# A nanobody against a plasmid transfer protein

The target was a plasmid transfer protein from Enterobacteriaceae. Its site ran along a helical face carrying acidic, nonpolar and basic side chains, and extended onto neighbouring strands.

Target sequence: MNPIITAHQEIVIENSVRYIELLKSEATKILDEYWETWKARNQLISQTTYANGGKFMPGRFAPVFRKVGSSQKLTIVWKDFSPRFKNKIEHHGVVVKPKLGGYSVSCFKNALDWELEMIQETENKIKPIRDLLAEYHQRKLADIKRLEKLKRLI

Starting nanobody: QVQLQESGGGLVQAGSSLRLACAATGSTLSIFTVGWYRQAPGKQRGMVAIITRSGKAFYADSVKGRFTISRDNAKNTVYLQMNSLKPEDTATYYCHADTFDGPYENGVEYNYWGQGTQVTVSS

Modelled complex:
């Protein structure tokens, strides 16, 4: 085993891990802003003082982090929170299925106009982060496999 | 332990102004979304104003244009400036602070309430 070669591979793997952490930190800011705004608007809509027939539909969609598969790939998905779950854990919902090429307006059926605007603005910011998370996860997995192969050749 | 203390309530005449303050101990308010809520006797507690961690403010329609929420992180305090007060603004005003464990599939929210301050607006 050449210890310089394996040490180099370990550094490359560690850099991918660090980049994934930085991307997650940046996405957290974007997701937090969406959630705070979205919850505030839902609160305002739900407490209208209209007569008994006056109703507003609250927003349905919000983005979350998700780990997927056996490799625990970190990604960002949209969830549909309507209907409301009997369990009071706030982040339960149904994952919105993206279409070929990602999330478009048609993925968010029955979203209100204010919510669609927020979704589009937020998805424009998080889509490049989602793509980079996937890319660095793939690099990390490939480099781990390469390191294991190098250890076996010795 | 996070504790919220409201102050600045009182009895005033319609058209007057009041400034409510919500001061925190046990943590910095900069990590919270902070809101003012009010409850009149026999009514449900309702949102008045919310200010996000980034400083974005939201208001109930009944107070928009008259009330202003602001935060001063250096003083660890959130304010509600209430102008052009009306008798229908009479209520106990509560400070609420919400921290968010992050937008994870099973994320946890922690929230805290103050004890309330009375605002009474006479005609």
């Amino acid at each position: 085993m050449n210890p310089i070669i394996t040490a180099h591979q370990e550094i490359v793997i560690e850099n991918s891990v660090r980049y994934i952490e930085l991307l997650k930190s940046e996405a957290t800011k974007i997701l937090d802003e969406y959630w705070e705004t979205w919850k505030a608007r839902n609160q305002l809509i739900s407490q209208t003082t209209y007569a008994n027939g006056g109703k507003f539909m609250p927003g349905r969609f919000a983005p979350v982090f998700r780990k997927v598969g056996s490799s625990q790939k970190l990604t960002i998905v949209w969830k549909d929170f309507s209907p409301r779950f009997k369990n009071k854990i706030e982040h339960h919902g149904v994952v919105v299925k993206p279409k070929l090429g990602g999330y478009s307006v048609s993925c968010f059926k029955n979203a209100l106009d204010w919510e669609l605007e927020m979704i589009q603005e937020t998805e424009n910011k998080i889509k490049p982060i989602r793509d980079l998370l996937a890319e660095y996860h793939q690099r990390k997995l490939a480099d781990i496999k390469r390191l294991e192969k190098l250890k076996r050749l010795i | 332990q996070v504790q919220l203390q409201e102050s600045g309530g009182g009895l005033v005449q319609a058209g007057s102004s009041l400034r409510l303050a919500c001061a925190a101990t046990g943590s910095t308010l900069s990590i919270f979304t902070v809101g003012w809520y009010r409850q009149a006797p026999g009514k449900q507690r309702g949102m008045v104003a919310i200010i996000t961690r980034s400083g974005k403010a939201f208001y109930a329609d009944s107070v928009k244009g008259r009330f202003t929420i602001s935060r001063d992180n250096a003083k660890n305090t959130v304010y509600l400036q209430m102008n052009s007060l009306k008798p229908e603004d009479t209520a106990t005003y509560y400070c609420h602070a919400d921290t968010f464990d992050g937008p994870y599939e099973n994320g946890v929210e922690y929230n805290y309430w103050g004890q309330g301050t009375q605002v009474t607006v006479s005609s």

Numbering is sequential along each chain and follows no antibody scheme. All structures and binding verdicts here were predictions, with no experiment behind them. Each trial made swaps in the incumbent, the best design up to that point.

## CDR3 and the CDR2 contacts

Trial 1, D98G/F100Y, changed CDR3, where Asp98 formed a salt bridge with target Lys39 and Phe100 lay against target Trp35. The variant was predicted to bind about as well, so the incumbent stayed. Gly98 lost the bridge, while Tyr100 kept Trp35 and hydrogen-bonded to target Asp32. The changes may have cancelled, or both mattered little.

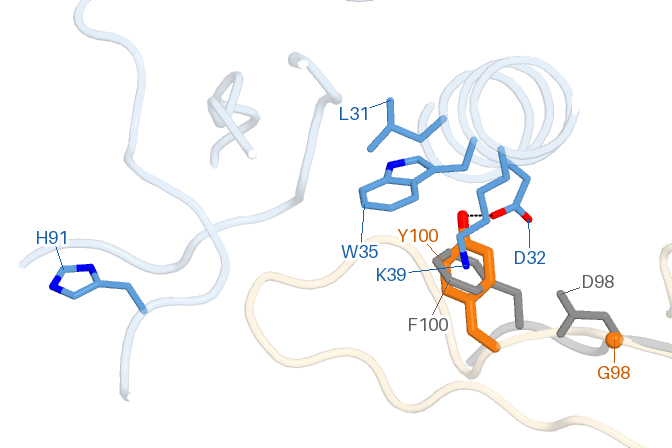
D98G/F100Y near target Asp32, Trp35 and Lys39, with old side chains gray, new ones orange and target residues blue. In every panel, a dashed line is a polar contact in that particular model; some don't hold up in repeat predictions, and the text doesn't count them.

In trial 2, T33E/R53Y, CDR1's Thr33 had hydrogen-bonded to target Glu36, and CDR2's Arg53 had formed salt bridges with target Asp32 and Glu36. The computed verdict was strongly detrimental. No reliable pose emerged, plausibly because the swaps added an acid and removed a positive charge beside an acidic patch.

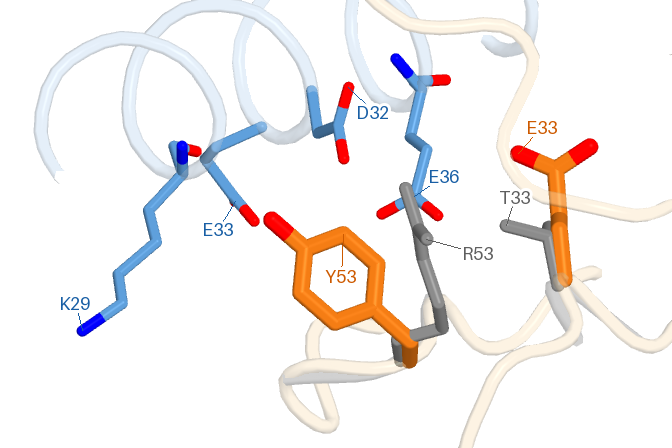
T33E/R53Y laid onto the earlier pose, near target Asp32, Glu33 and Glu36.

Trial 3 was F58S/P103I. The binder's Phe58 had covered target Thr37, Ala40 and Arg41, while its Pro103 met target Leu31, Trp35 and Phe65. Predicted affinity fell sharply. The variant could not be placed with confidence, and either the lost ring or the altered loop might have been responsible.

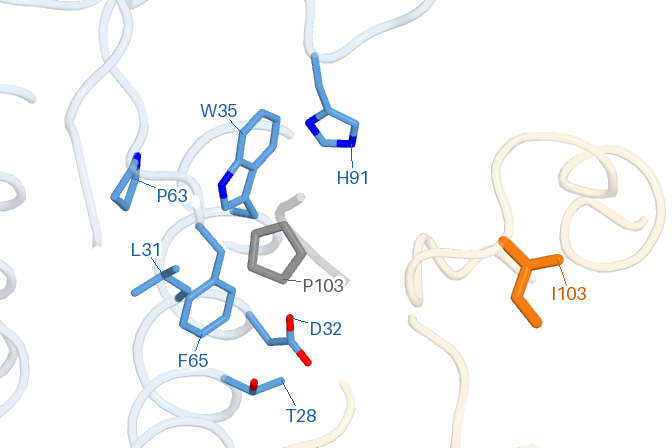
P103I laid onto the earlier pose, near target Leu31, Trp35 and Phe65.

Trial 4, P103Y/Y104W, replaced that proline and the adjacent Tyr104, which touched target Phe65 and hydrogen-bonded to target Lys24. In silico, affinity rose, and this became the incumbent. Tyr103 kept proline's contacts, including a backbone hydrogen bond with Phe65, and added a hydrogen bond to target Asp32. Trp104 gave up the Lys24 hydrogen bond but reached target Lys67 and Leu74. Together, the larger rings probably filled the surface better.

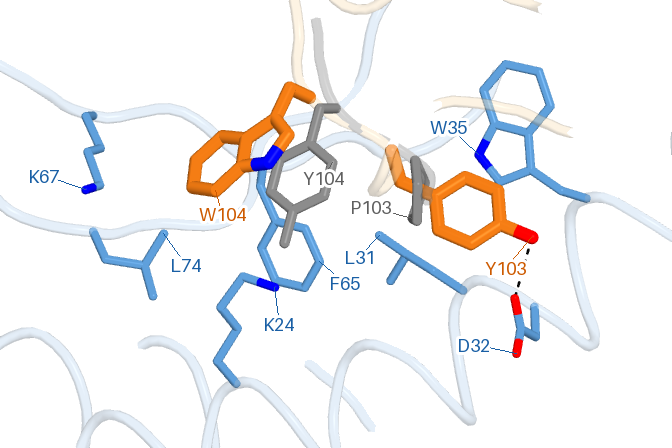
P103Y/Y104W among target Lys24, Asp32, Trp35, Phe65, Lys67 and Leu74.

Trial 5, G107D/N111Q, altered CDR3's Gly107, which grazed target His91, and Asn111, which had no lasting contact. Predicted affinity showed a steep decline from the incumbent. Neither new residue engaged the target, so contacts explained little; the loop may have needed glycine's flexibility.

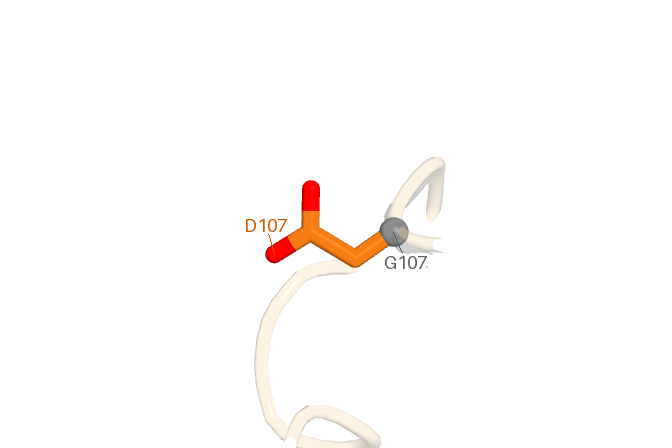
G107D, with the old binder laid onto the new pose and no target residue close enough to draw.

## Around target Asp32, Glu36 and Lys39

In trial 6, T33S/D98K, the binder's Thr33 by then only brushed target Glu36, and its Asp98 still paired with target Lys39. Modelled affinity increased, and both swaps were carried forward. Ser33 settled against Glu36, Lys98 scarcely met Lys39, and the binder's Lys56 gained a salt bridge with target Glu33. Neither swap could be credited alone, but the Asp98 bridge appeared dispensable.

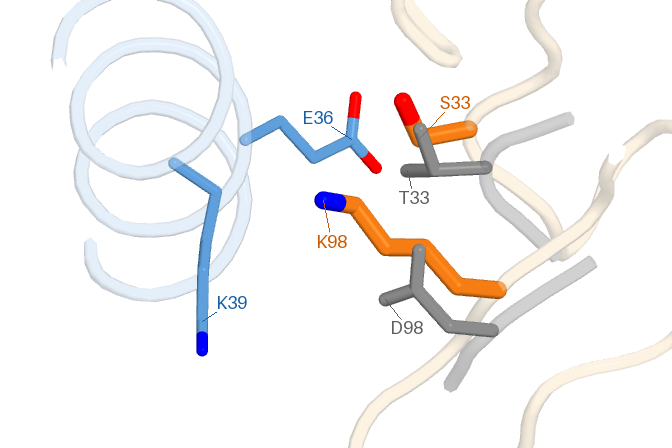
T33S/D98K beside target Glu36 and Lys39.

Trial 7, R53P/F100L, took the binder's Arg53 from target Asp32 and Glu36, and its Phe100 from target Trp35. The variant was predicted to bind far worse. It had no dependable pose, perhaps because proline offered neither a charge nor a backbone NH, or because leucine covered Trp35 poorly.

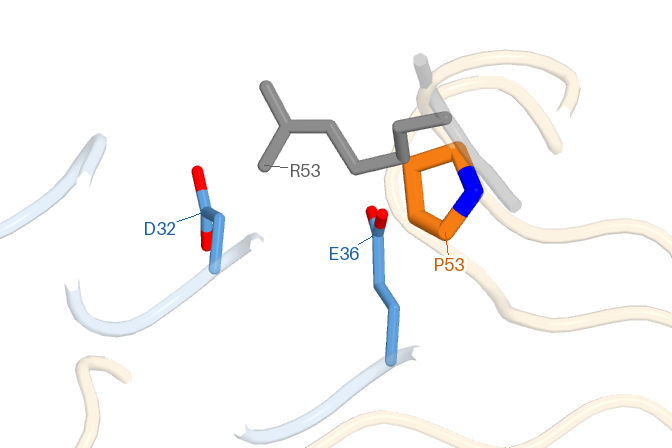
R53P beside target Asp32 and Glu36.

Trial 8 was S54N/Y103W. The binder's Ser54 lightly touched target Glu33, while its Tyr103 spanned target Thr28, Leu31, Asp32, Trp35 and Phe65. The computed verdict was detrimental. Asn54 remained marginal, and Trp103 held only Asp32 and Trp35, losing the backbone bond with Phe65. Tryptophan probably fitted this space less well.

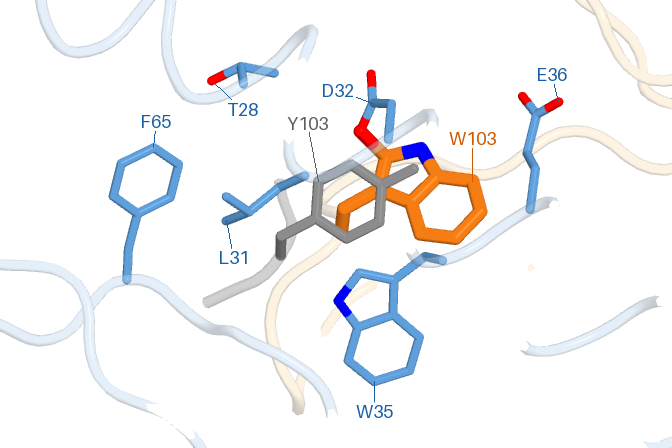
Y103W near target Thr28, Leu31, Asp32, Trp35 and Phe65.

Trial 9, R53L/G102F, replaced the binder's salt-bridging Arg53 and its Gly102, which skimmed target Phe65. Predicted affinity dropped steeply, with no trustworthy pose. Every variant lacking Arg53 had fared this way, suggesting that the acidic patch needed it, although each carried another swap.

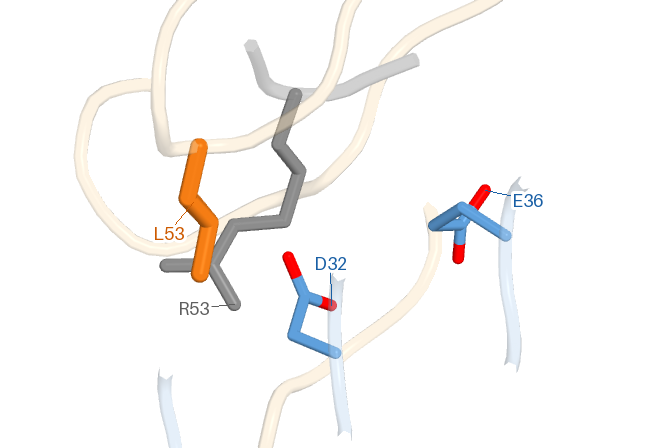
R53L beside target Asp32 and Glu36.

## CDR1, CDR2 and their neighbours along the helical face

Trial 10, F32P, changed a CDR1 phenylalanine that had no persistent target contact. In silico, affinity rose greatly, giving a new incumbent. Pro32 itself only grazed target Glu36, but the binder's Ser33 gained a backbone hydrogen bond to Glu36, and its Phe100 reached target Lys39. Proline restricts the backbone and probably held CDR1 in a suitable shape.

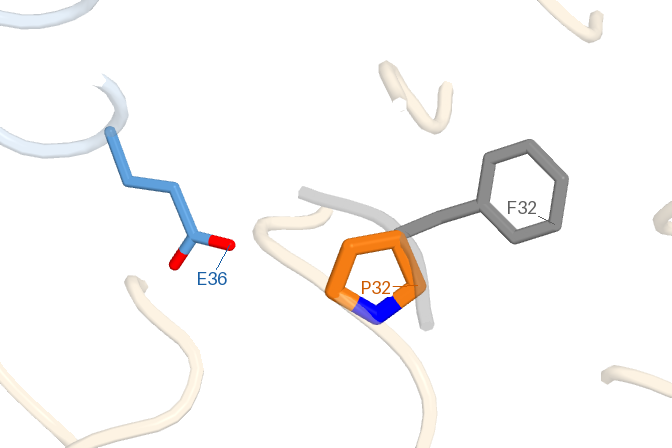
F32P near target Glu36.

Trial 11, F58H, changed the binder ring lying across target Thr37, Ala40 and Arg41. The prediction was a large decline from the incumbent. His58 lost Arg41, and the binder's Arg53 lost its bridge to target Glu36. The smaller, more polar ring probably seated CDR2 less well.

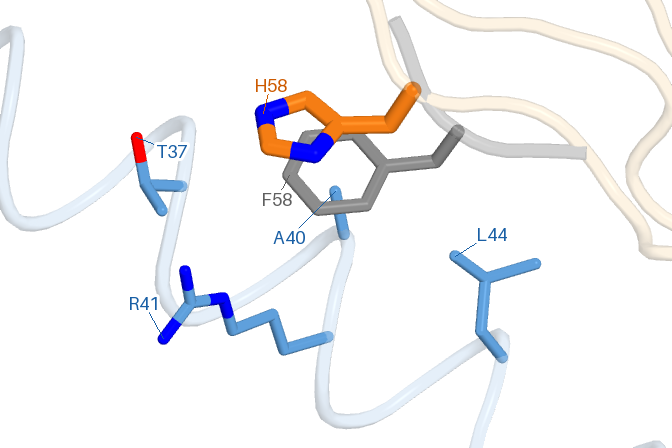
F58H near target Thr37, Ala40, Arg41 and Leu44.

Trial 12, P32F/Y103P, restored the starting residues in place of the binder's Pro32, at the edge of target Glu36, and Tyr103, set against target Trp35 and Phe65. Modelled affinity decreased sharply. The pose shifted, neither restored residue held a contact, and Ser33 lost its backbone bond to the target. Both loops probably lost support.

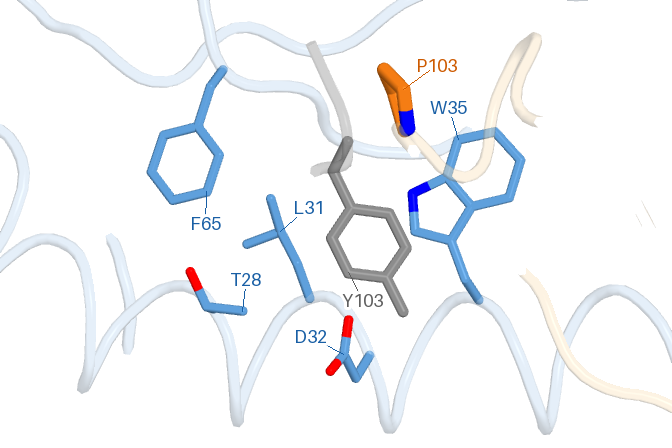
Y103P near target Leu31, Asp32, Trp35 and Phe65.

In trial 13, S33N, the binder's Ser33 had rested on target Glu36 and bonded to it through its own backbone. The variant was predicted to bind worse. Asn33 bonded to Glu36's backbone instead, while the binder's Phe100 left target Lys39 and its Lys98 sat close to that like charge. The larger side chain may have nudged the loops out of place.

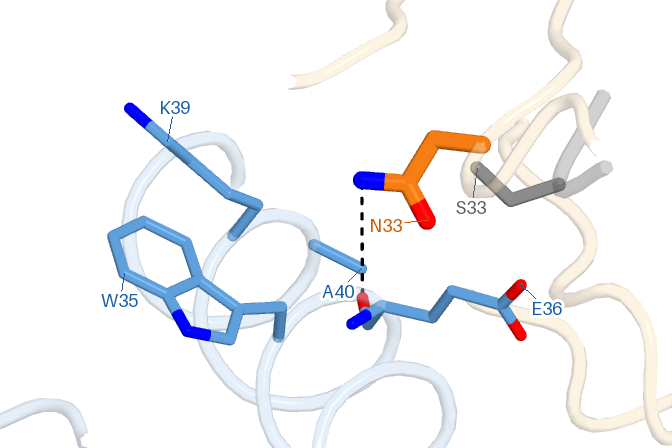
S33N near target Trp35, Glu36, Lys39 and Ala40.

Trial 14, P32S/Y59E, replaced the binder's Pro32 and Tyr59, in faint contact with target Glu36 and Leu44 respectively. The computed verdict was strongly detrimental. Ser32 made no stable contact and Glu59 stayed peripheral, but the binder's Ser33 lost its backbone bond and its Phe58 left target Ala40. A looser CDR1 was one possible cause.

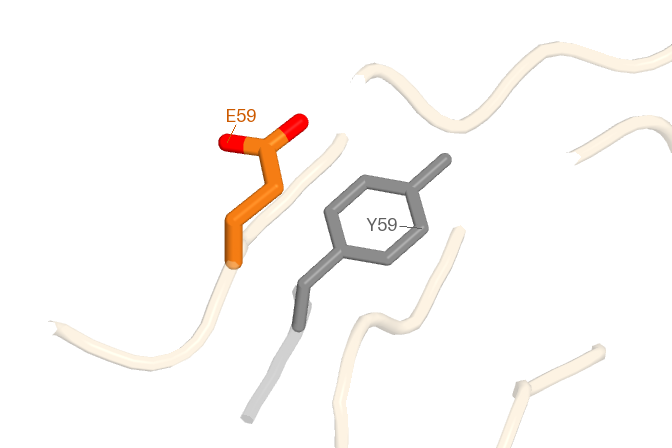
Y59E, with no target residue close enough to draw.

Trial 15, P32K/S54R, changed the binder's Pro32, beside target Glu36, and Ser54, now hydrogen-bonded to target Glu33. Predicted affinity fell. Lys32 and Arg54 formed salt bridges with target Asp32 and Glu33 respectively, yet the binder's Arg53 lost its Glu36 bridge. The added charges may have competed with an already well-placed arginine.

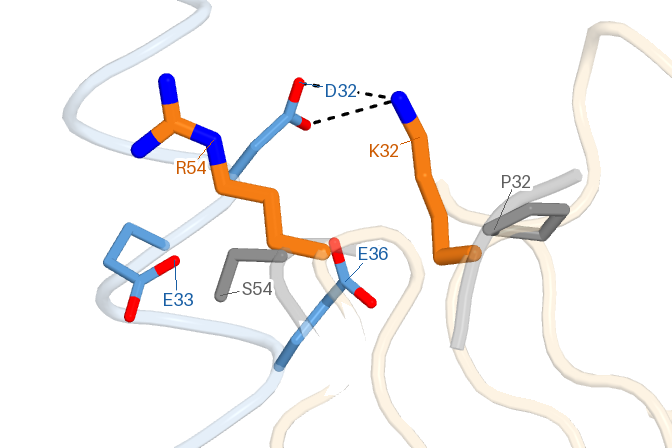
P32K/S54R near target Asp32, Glu33 and Glu36.

In trial 16, F58H/N106K, the binder's Phe58 had covered target Thr37, Ala40 and Arg41, and its Asn106 had leaned on target His92. In silico, affinity was much lower. His58 retained only Thr37, and Lys106 found no partner. F58H alone had been very costly, so the lysine's share was unclear.

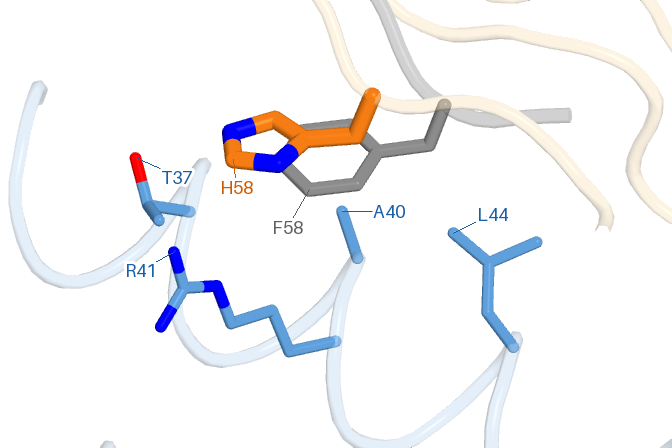
F58H near target Thr37, Ala40, Arg41 and Leu44.

Trial 17, P32L/F58Y, altered the binder's Pro32 at target Glu36 and its Phe58 on the Thr37 patch. Predicted affinity showed a marked decline from the incumbent. Leu32 reached target Trp35, but Tyr58 lost Thr37 and the binder's Ser33 lost its backbone bond. Either the missing proline or the added hydroxyl could have disturbed the fit.

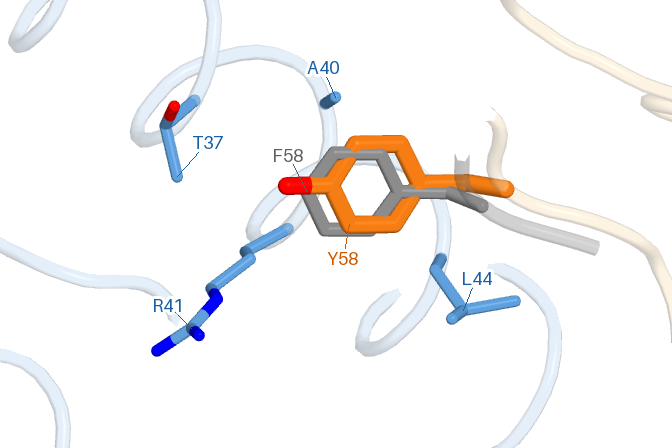
F58Y near target Thr37, Ala40, Arg41 and Leu44.

## The interface as a whole

The best design came from trial 10 and carried F32P/T33S/D98K/P103Y/Y104W. It had a confidently modelled interface and was predicted to bind far better than the start.

Its sequence: QVQLQESGGGLVQAGSSLRLACAATGSTLSIPSVGWYRQAPGKQRGMVAIITRSGKAFYADSVKGRFTISRDNAKNTVYLQMNSLKPEDTATYYCHAKTFDGYWENGVEYNYWGQGTQVTVSS

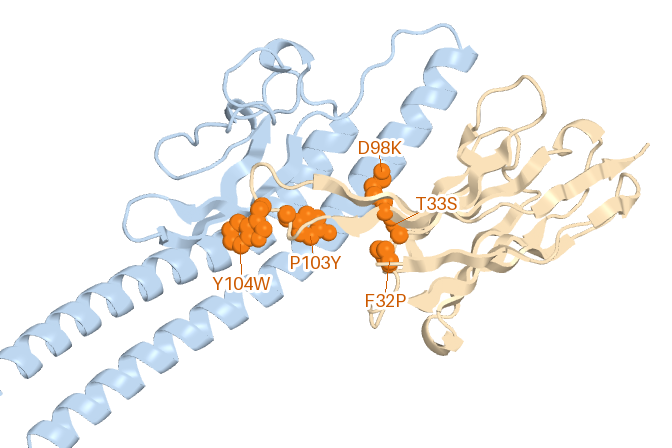
The final complex, with the target pale blue, the binder pale orange and side chains differing from the start as orange spheres.

The predictions favored aromatic residues in CDR3: Phe100 on target Trp35, Tyr103 between target Asp32, Trp35 and Phe65, and Trp104 towards target Lys24 and Leu74. Nearby, the binder's Glu105 and Glu109, never swapped, complemented target Arg66, Lys79 and Lys39. In CDR2, the predictions favored Arg53 against target Asp32 and Glu36, and Phe58 across target Thr37, Ala40 and Arg41. In CDR1, they favored a rigid Pro32 followed by a small Ser33 at target Glu36.

Single swaps argued against histidine at binder position 58 and asparagine at 33. Paired swaps, less conclusively, argued against removing Arg53 or Gly107, enlarging Tyr103 to tryptophan, or crowding the acidic patch with more positive charge. Overall, the predictions favored well-seated rings and suitably shaped loops over extra salt bridges.